Target, a DNA-binding protein from Paenibacillus: MLSRNELPNNLTAKNIHDFTNIKLRTVYDLMNKSPERGGIPDVFKIGKPLYAPRESFLRWWDEQQEVGRLHKTS

Starting binder, a 124-residue nanobody: QVQLQESGGGLVQAGGSLKLSCTASGLTDSNYILGWFRQIARKKREFVASIFVLNDKTNYLDSVKGRFIISRDDAKNTLYLQMNSLKPEDTAVYYCAARRRVYSGGSYVVTDYWGQGTQVTVSS

In silico complex, binder last:
Amino acid sequence: MLSRNELPNNLTAKNIHDFTNIKLRTVYDLMNKSPERGGIPDVFKIGKPLYAPRESFLRWWDEQQEVGRLHKTS
Amino acid sequence: QVQLQESGGGLVQAGGSLKLSCTASGLTDSNYILGWFRQIARKKREFVASIFVLNDKTNYLDSVKGRFIISRDDAKNTLYLQMNSLKPEDTAVYYCAARRRVYSGGSYVVTDYWGQGTQVTVSS
């Protein structure tokens, strides 16, 4: 599993799978889904594979990892 | 839209076990953190356990680690909390919760959904 500093500037679905442990099929779905429906933002395509920019992916991932401490009332 | 319903609470002796269930409806787009919270009388609601739906990664309150097990059944849209080795200090109202985060308008919007709660009472 890669550390944050070892991630490439543009991530393939396999990179995201390896970093997050999200099933590869689900990663493809997230890369094809709009951000408003929970998808990874700024996904683009060069040739066959889809890519997510590192900054966009990490921002999305960090938002998904906010667990446990609900600061709803304050 | 999103509705959460807990069940399985009750009275149990110290050292005993209970399994809580939470049926969820209206969950769409699968980017949820599901969890259990509890409110001990006259205290703030506290985090107990969570599971991230996309990769099943779990987190636990330190005082329940090794005793409580969160799990889910995707086919039944049901979240579980297996509570073992129960202690009187585990007495609380237990709430099922879901947290959704989506990108909208240049930032992430957080929405939390809560069930009605189920009472767990552990007698010594």
């Amino acid at each position: 599993m890669l550390s944050r500093n070892e991630l490439p500037n543009n991530l393939t679905a396999k990179n995201i799978h390896d970093f997050t442990n999200i099933k590869l099929r689900t990663v493809y779905d997230l890369m094809n889904k709009s951000p408003e429906r929970g998808g990874i933002p700024d996904v683009f395509k060069i040739g066959k594979p889809l890519y997510a920019p590192r900054e966009s992916f990490l921002r999305w991932w960090d938002e998904q990892q906010e667990v446990g401490r609900l600061h709803k009332t304050s | 839209q999103v509705q959460l319903q807990e069940s399985g609470g009750g009275l149990v002796q110290a050292g005993g076990s209970l399994k809580l269930s939470c049926t969820a409806s209206g969950l769409t787009d699968s980017n949820y953190i599901l969890g259990w919270f509890r409110q001990i009388a006259r205290k703030k609601r506290e985090f107990v356990a969570s599971i991230f739906v996309l990769n099943d990664k779990t987190n636990y309150l330190d005082s329940v680690k090794g005793r409580f097990i969160i799990s889910r059944d995707d086919a039944k849209n049901t979240l579980y909390l297996q509570m073992n080795s129960l202690k009187p200090e585990d007495t609380a109202v237990y709430y099922c919760a879901a947290r959704r985060r989506v990108y909208s308008g240049g930032s992430y919007v957080v929405t939390d959904y809560w069930g009605q709660g189920t009472q767990v009472t552990v007698s010594s």

The site combines a mostly helical stretch of the target, including W60, W61, E63 and Q64, with a patch around T20 and I22 and loop residues such as K33 to G38 and E66 to G68. It offers both hydrophobic surface and charged groups. Nanobody residues are numbered straight along the chain, without an antibody scheme.

Every structure and binding change here comes from a computational model, and none has been observed in an experiment. Each step mutates the current lead, the best nanobody so far, and is compared with it.

Step 1. In CDR1, D29 forms a salt bridge with the target's R37, while K57 in CDR2 only grazes the target's Q65. What do D29->W and K57->S do together?

Prediction: The pair binds more weakly in the model and is dropped. Neither new residue keeps a steady contact, and the nanobody's R101 loses its hydrogen bond to the backbone of target E63. Giving up the salt bridge may contribute, but the two mutations cannot be separated.

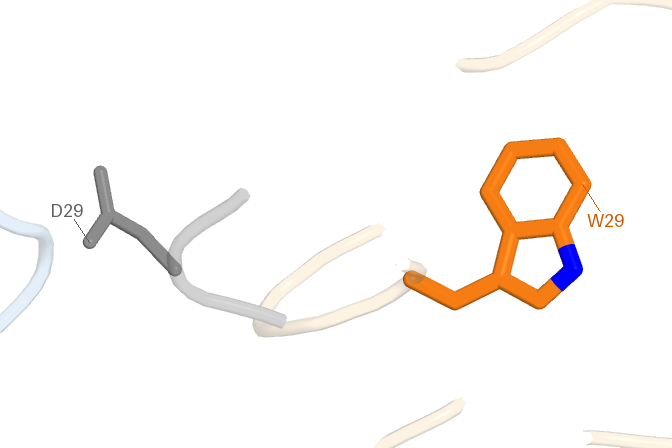
D29->W, with no target residue near enough to draw; close-ups show old side chains in gray, new ones in orange and target residues in blue. Only one of the repeated predictions is pictured each time, with dashes for its possible hydrogen bonds; the description keeps to bonds found in a majority of the models.

Step 2. S50 in CDR2 just brushes the target's V67. How does S50->H fare?

Prediction: Computed affinity is lower, and the lead is unchanged. The model cannot place this variant confidently, so its contacts are unknown. There may be little room here for anything larger than serine.

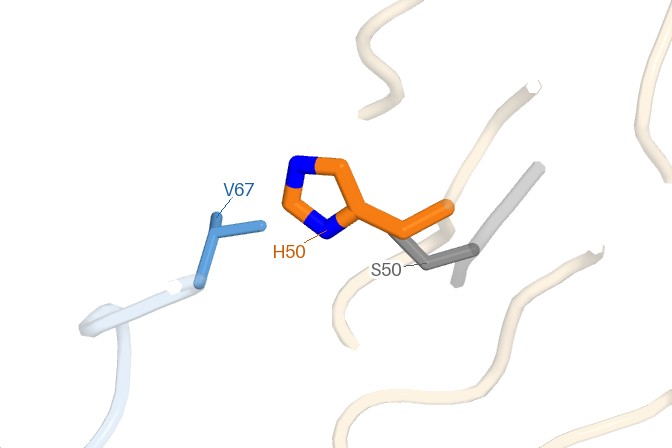
S50->H beside target V67.

Step 3. L54 in CDR2 rests against the target's hydrophobic I22, L30 and W60. What happens when L54->M accompanies S50->H?

Prediction: This is a much poorer predicted binder, again without a reliable pose. The drop is larger than with S50->H alone, suggesting that flexible methionine suits the patch less well than leucine.

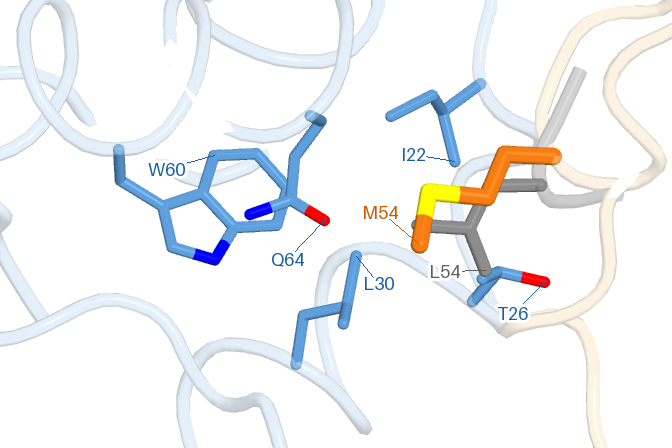
L54->M with target I22, T26, L30, W60 and Q64.

Step 4. Y108 in CDR3 lies against R59, W60 and E63 on a target helix. What is the effect of Y108->G?

Prediction: The variant is predicted to bind far more weakly, and no trustworthy pose emerges. Glycine has no side chain, so the likely cost is the broad surface that the tyrosine ring lays on the helix.

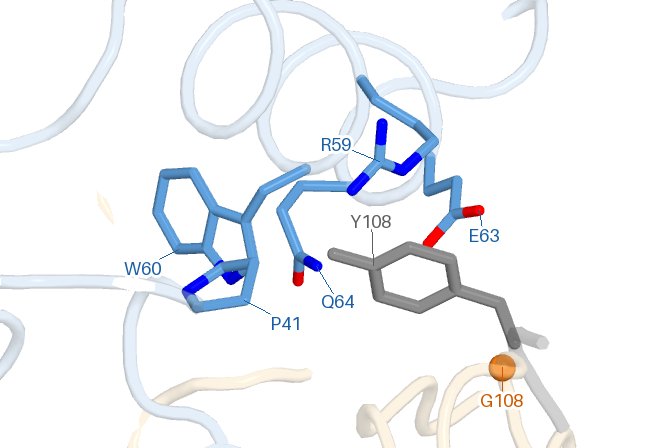
Y108->G with target P41, R59, W60, E63 and Q64.

Step 5. F52 in CDR2 packs against the target's W61 and Q64, while L54 meets its I22, L30 and W60. What about F52->W with L54->I?

Prediction: Together they are predicted to impair binding severely, and the pose is uncertain. Both positions stay hydrophobic, so shape is the more probable problem, whether from the larger ring, the shifted branch or both.

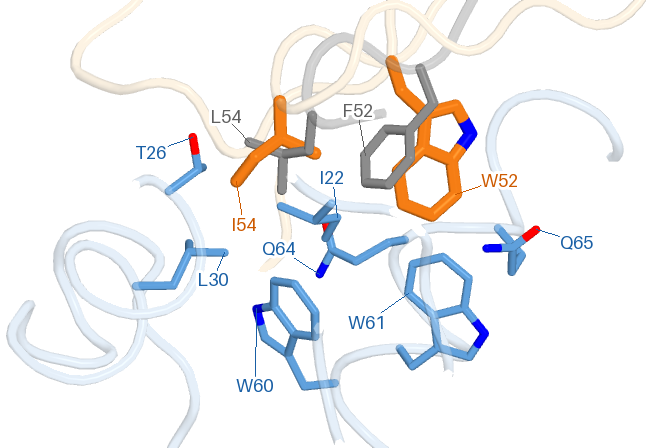
F52->W and L54->I with target residues including I22, W60, W61 and Q64.

Step 6. S50 sits at the edge of target V67, and Y108 covers target R59, W60 and E63. How does the nanobody respond to S50->T and Y108->N?

Prediction: Modelled affinity is far lower, with no dependable pose. Losing the aromatic ring is the natural suspect after step 4, although threonine's share is unknown.

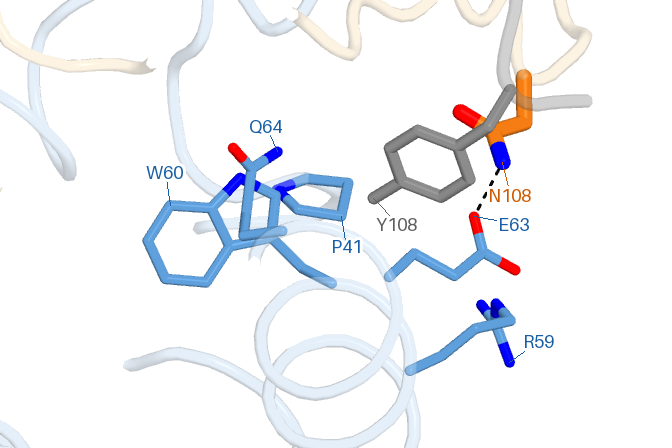
Y108->N with target P41, R59, W60, E63 and Q64.

Step 7. I33 in CDR1 packs against target V67, and F52 against target W61 and Q64. What follows from I33->V and F52->V?

Prediction: The double mutant is predicted to bind more tightly and becomes the current lead. Both valines make only light contact around the target's Q64 and Q65. Elsewhere, the nanobody's L54 trades target L30 for Q64, its D29 forms a salt bridge with target K33, and its framework F37 reaches target H71. Smaller side chains may let the surfaces settle together differently, though neither mutation can take the credit alone.

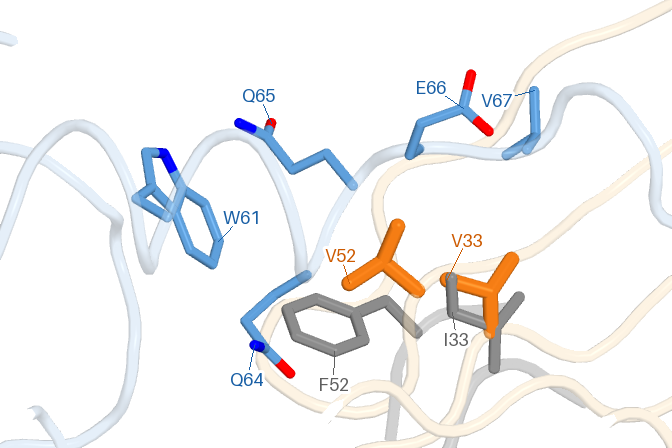
I33->V and F52->V with target W61, Q64, Q65, E66 and V67.

Step 8. In this lead, Y108 packs against the target's R59, W60 and E63 and hydrogen-bonds to the W60 backbone. Where does Y108->D take the design?

Prediction: It is a far poorer predicted binder, with no credible pose, and is set aside. Aspartate could in principle pair with target R59, but it probably cannot replace the ring's packing, and it brings negative charge near target E63.

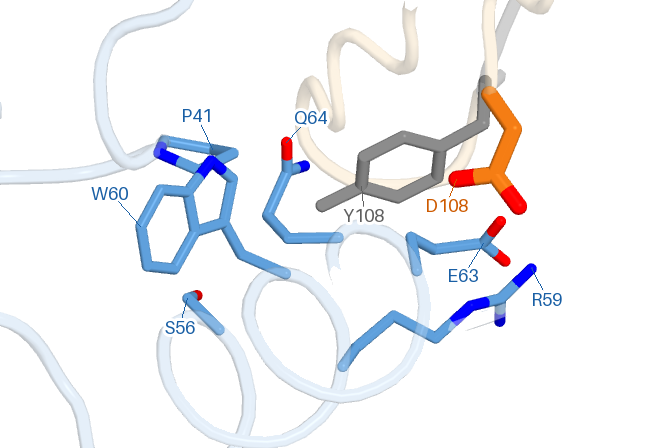
Y108->D with target residues including R59, W60 and E63.

Step 9. T111 in CDR3 has no steady contact with the target. What does T111->S do?

Prediction: It is predicted to improve binding and joins the lead. Serine makes no steady contact either, while the nanobody's F37 loses target H71 and its R99 loses a hydrogen bond and packing with target R69. The contacts do not explain the gain.

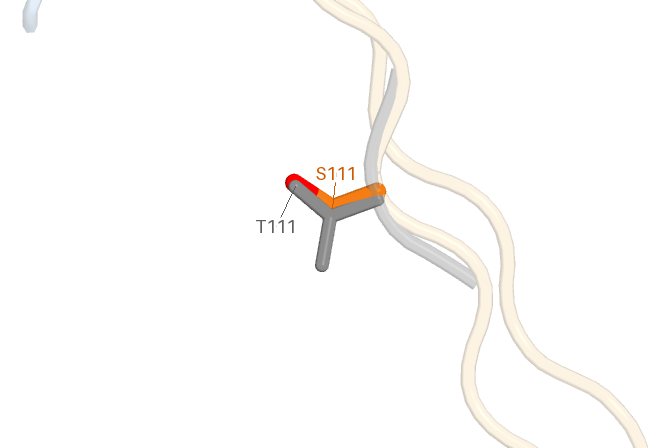
T111->S, with no target residue near enough to draw.

Step 10. V33 now packs against target Q65, and L54 against target I22, W60 and Q64. How do V33->T and L54->A work out?

Prediction: The variant is expected to bind much more weakly, has no settled pose and is discarded. Alanine likely leaves the hydrophobic patch uncovered, and the more polar threonine may add a cost of its own.

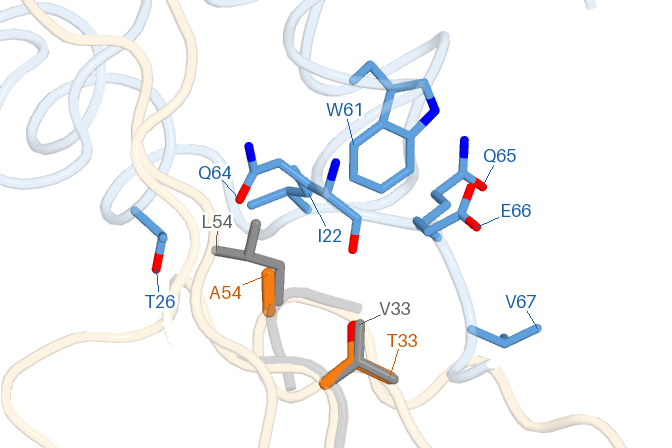
V33->T and L54->A with target residues including I22, W61, Q64 and Q65.

Step 11. D29 holds its salt bridge with target K33, while R99 in CDR3 skims the target's E66 to R69. What comes of D29->Y with R99->K?

Prediction: Predicted affinity is essentially unchanged, so the lead stays. The tyrosine only grazes target R37, the lysine packs against target V67, and the nanobody's F37 loses contact with target L70. Either the salt bridge matters little or the lysine compensates for it.

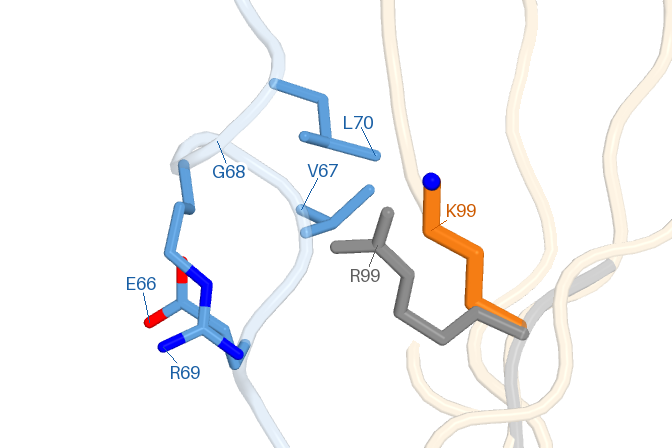
R99->K with target E66, V67, G68, R69 and L70.

Step 12. Y108 still has its packing on target R59, W60 and E63 and its hydrogen bond to the W60 backbone. How does Y108->N fare by itself?

Prediction: It is predicted to impair binding sharply, and the model finds no convincing pose. Asparagine is neutral, so the drop with aspartate probably reflects more than charge. The missing tyrosine ring is the common thread.

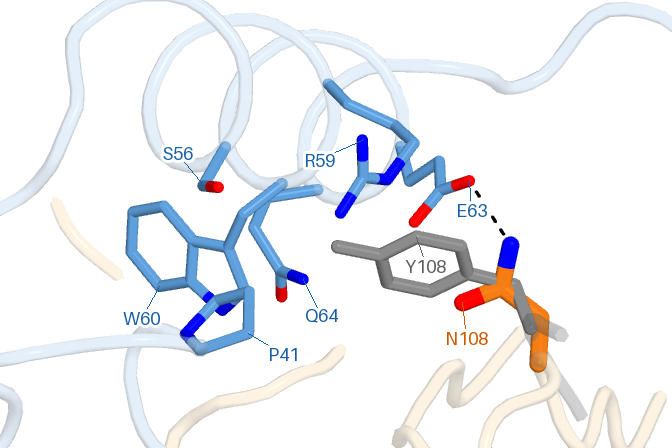
Y108->N with target residues including S56, R59, W60 and E63.

Step 13. R99 lightly touches the target's E66 to R69. Y103, also in CDR3, packs against target P35 and P41 and shares a backbone-to-backbone hydrogen bond with target E36. What happens with R99->W and Y103->F?

Prediction: Computed affinity is much lower, and the pose is unresolved. Tryptophan may be too bulky for its place, or the tyrosine hydroxyl may matter in a way the contacts do not reveal.

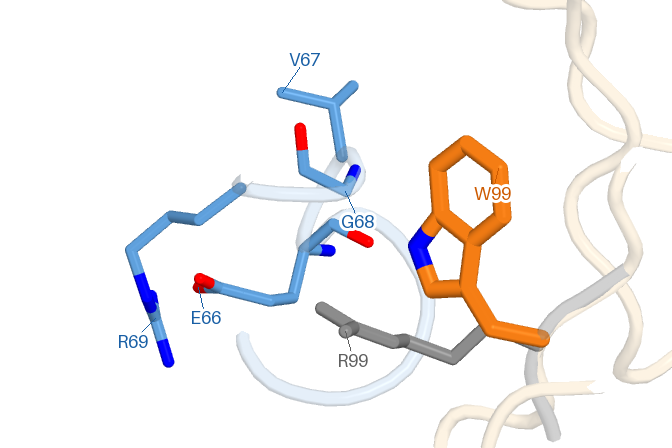
R99->W with target E66, V67, G68 and R69.

Step 14. R99 makes that same light contact, and D112 in CDR3 has no steady partner on the target. What do R99->F and D112->E bring?

Prediction: This is a better predicted binder, and it takes over as the current lead. F99 packs against target V67 and G68, while E112 brushes target G68 and R69. The nanobody's R101 gains hydrogen bonds to the backbone of target E66 and V67, although some packing is lost, including N31 on target G38 and N55 on target I22. A flat, nonpolar ring plausibly suits the valine and glycine surface, but its effect is not isolated from that of D112->E.

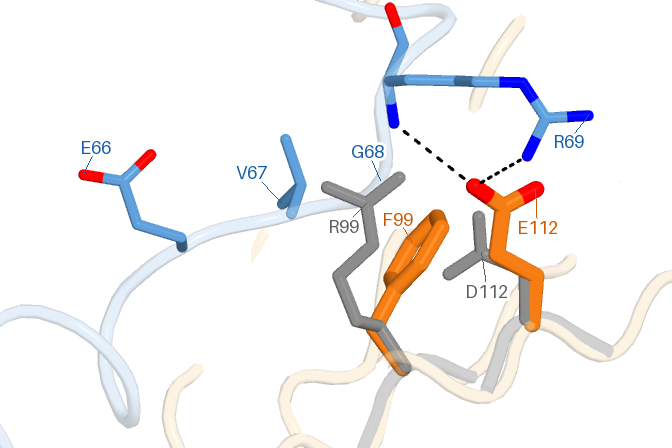
R99->F and D112->E with target E66, V67, G68 and R69.

Step 15. N55 in CDR2 hydrogen-bonds to the backbone of target T20 and rests against target W61. What is the result of N55->R?

Prediction: The variant is predicted to bind far more weakly, cannot be positioned with confidence and is dropped. Arginine can donate hydrogen bonds too, but it is probably too long to make this one from the same position.

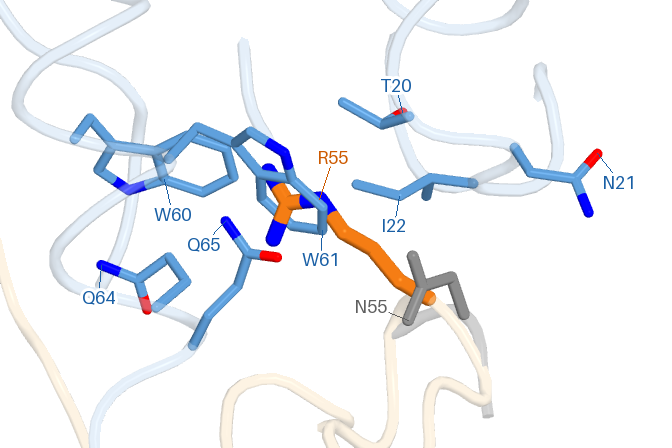
N55->R with target residues including T20, N21, I22 and W61.

Step 16. L54 contacts the target's I22, W60 and Q64, and Y103 its P35 and P41. What if both become valine, through L54->V and Y103->V?

Prediction: The result is a much poorer predicted binder with no clear pose. Valine has less reach than leucine and lacks the aromatic face that often packs well on proline, so either loss could be responsible.

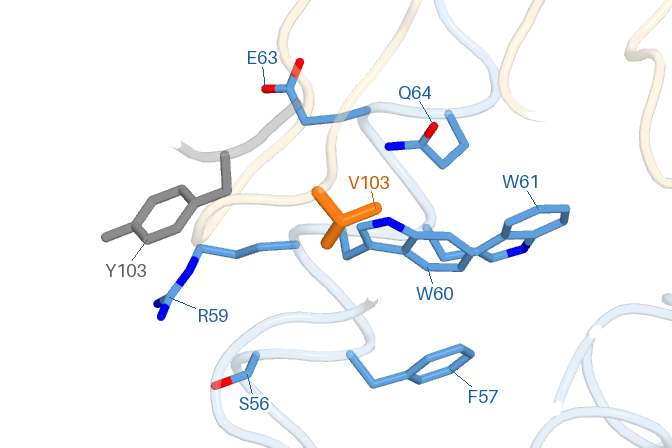
Y103->V with target residues including F57, R59, W60 and W61.

Step 17. With L54 sitting on target I22, W60 and Q64, how does L54->I do alone?

Prediction: Predicted affinity is far lower, so leucine stays. Isoleucine still packs against target I22 and W60 and reaches T26 and L30, but it gives up Q64, and the nanobody's N55 loses its contact with target W61. The contacts alone hardly explain so large a drop. Because the two residues are isomers, the position of the branch probably matters.

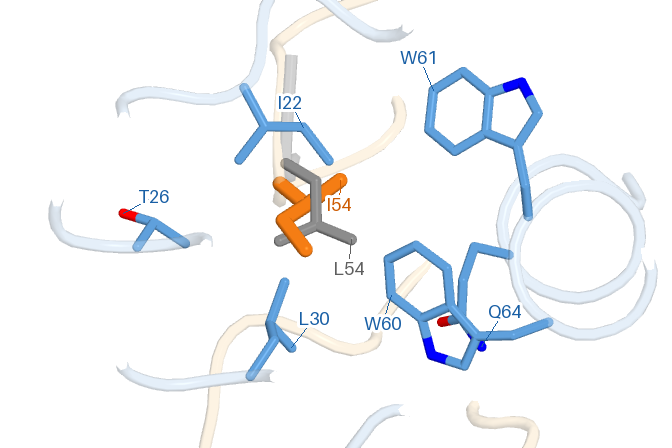
L54->I with target I22, T26, L30, W60, W61 and Q64.

Step 18. In the current lead, Y108 packs against target W60 and E63 and hydrogen-bonds to the W60 backbone. What does Y108->N do in this setting?

Prediction: Once again it is predicted to impair binding greatly. This time there is a pose to inspect: asparagine keeps contact with target E63 but loses both the packing and the hydrogen bond with W60. That supports the idea that tyrosine is needed to reach and cover the tryptophan.

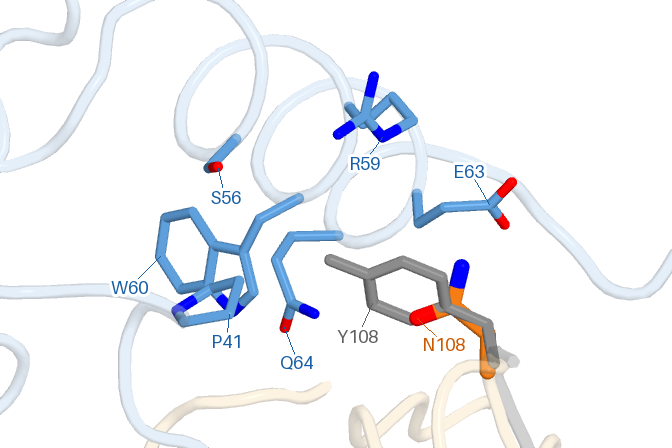
Y108->N with target residues including P41, W60, E63 and Q64.

Step 19. N55 retains its hydrogen bond to the target's T20 backbone and its packing against target W61. How does N55->L compare?

Prediction: In the model it binds much more weakly, and the lead is retained. Leucine packs against target I22, W61 and Q64 but cannot make the hydrogen bond. The pose shifts, and the nanobody's D29, N31 and V33 lose their contacts with target K33, G38 and Q65, respectively. Asparagine's short polar side chain likely helps hold the nanobody in register.

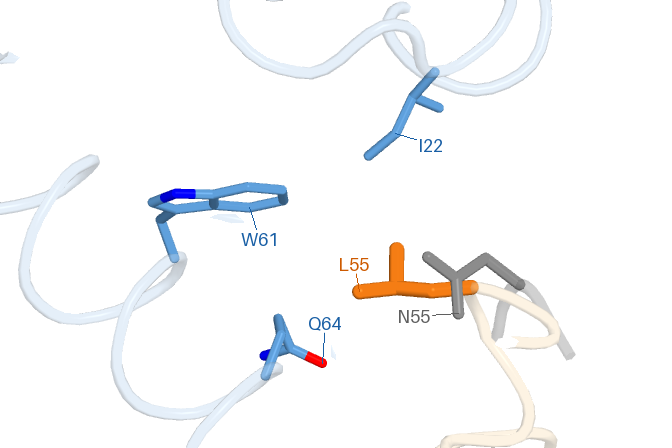
N55->L with target I22, W61 and Q64.

The best design overall is the lead from step 14, carrying I33->V, F52->V, R99->F, T111->S and D112->E. It is predicted to bind far more tightly than the starting nanobody, with a confidently modelled interface.

Its sequence: QVQLQESGGGLVQAGGSLKLSCTASGLTDSNYVLGWFRQIARKKREFVASIVVLNDKTNYLDSVKGRFIISRDDAKNTLYLQMNSLKPEDTAVYYCAAFRRVYSGGSYVVSEYWGQGTQVTVSS

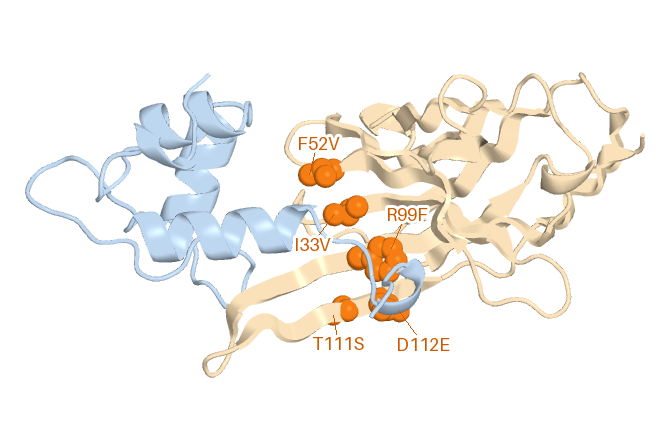
The final complex, with the target in pale blue, the nanobody in pale orange and side chains that differ from the start as orange spheres.

For this target, the predictions favor a binder that keeps L54, N55 and Y108, each of which is costly to replace even on its own. Position 54 wants leucine's particular shape against target I22, W60 and Q64. Position 55 wants a short polar side chain that hydrogen-bonds to the target's T20 backbone, and position 108 wants tyrosine's ring and hydrogen bond at target W60.

Around that core, the model favors valines at 33 and 52 beside target Q65, and F99 against target V67 and G68 together with E112, with each pair supported only as a pair. S111 also helps, for no visible reason. The binder's R101, which is never mutated, supplies a salt bridge to target E63 and hydrogen bonds to the backbone nearby. Its Y103 covers target P35 and P41 and is safest kept, although it is never changed alone.

The changes to avoid, by these predictions, are histidine at 50, a small or short polar residue at 108, a long charged or purely hydrophobic one at 55, and even a close relative of leucine at 54.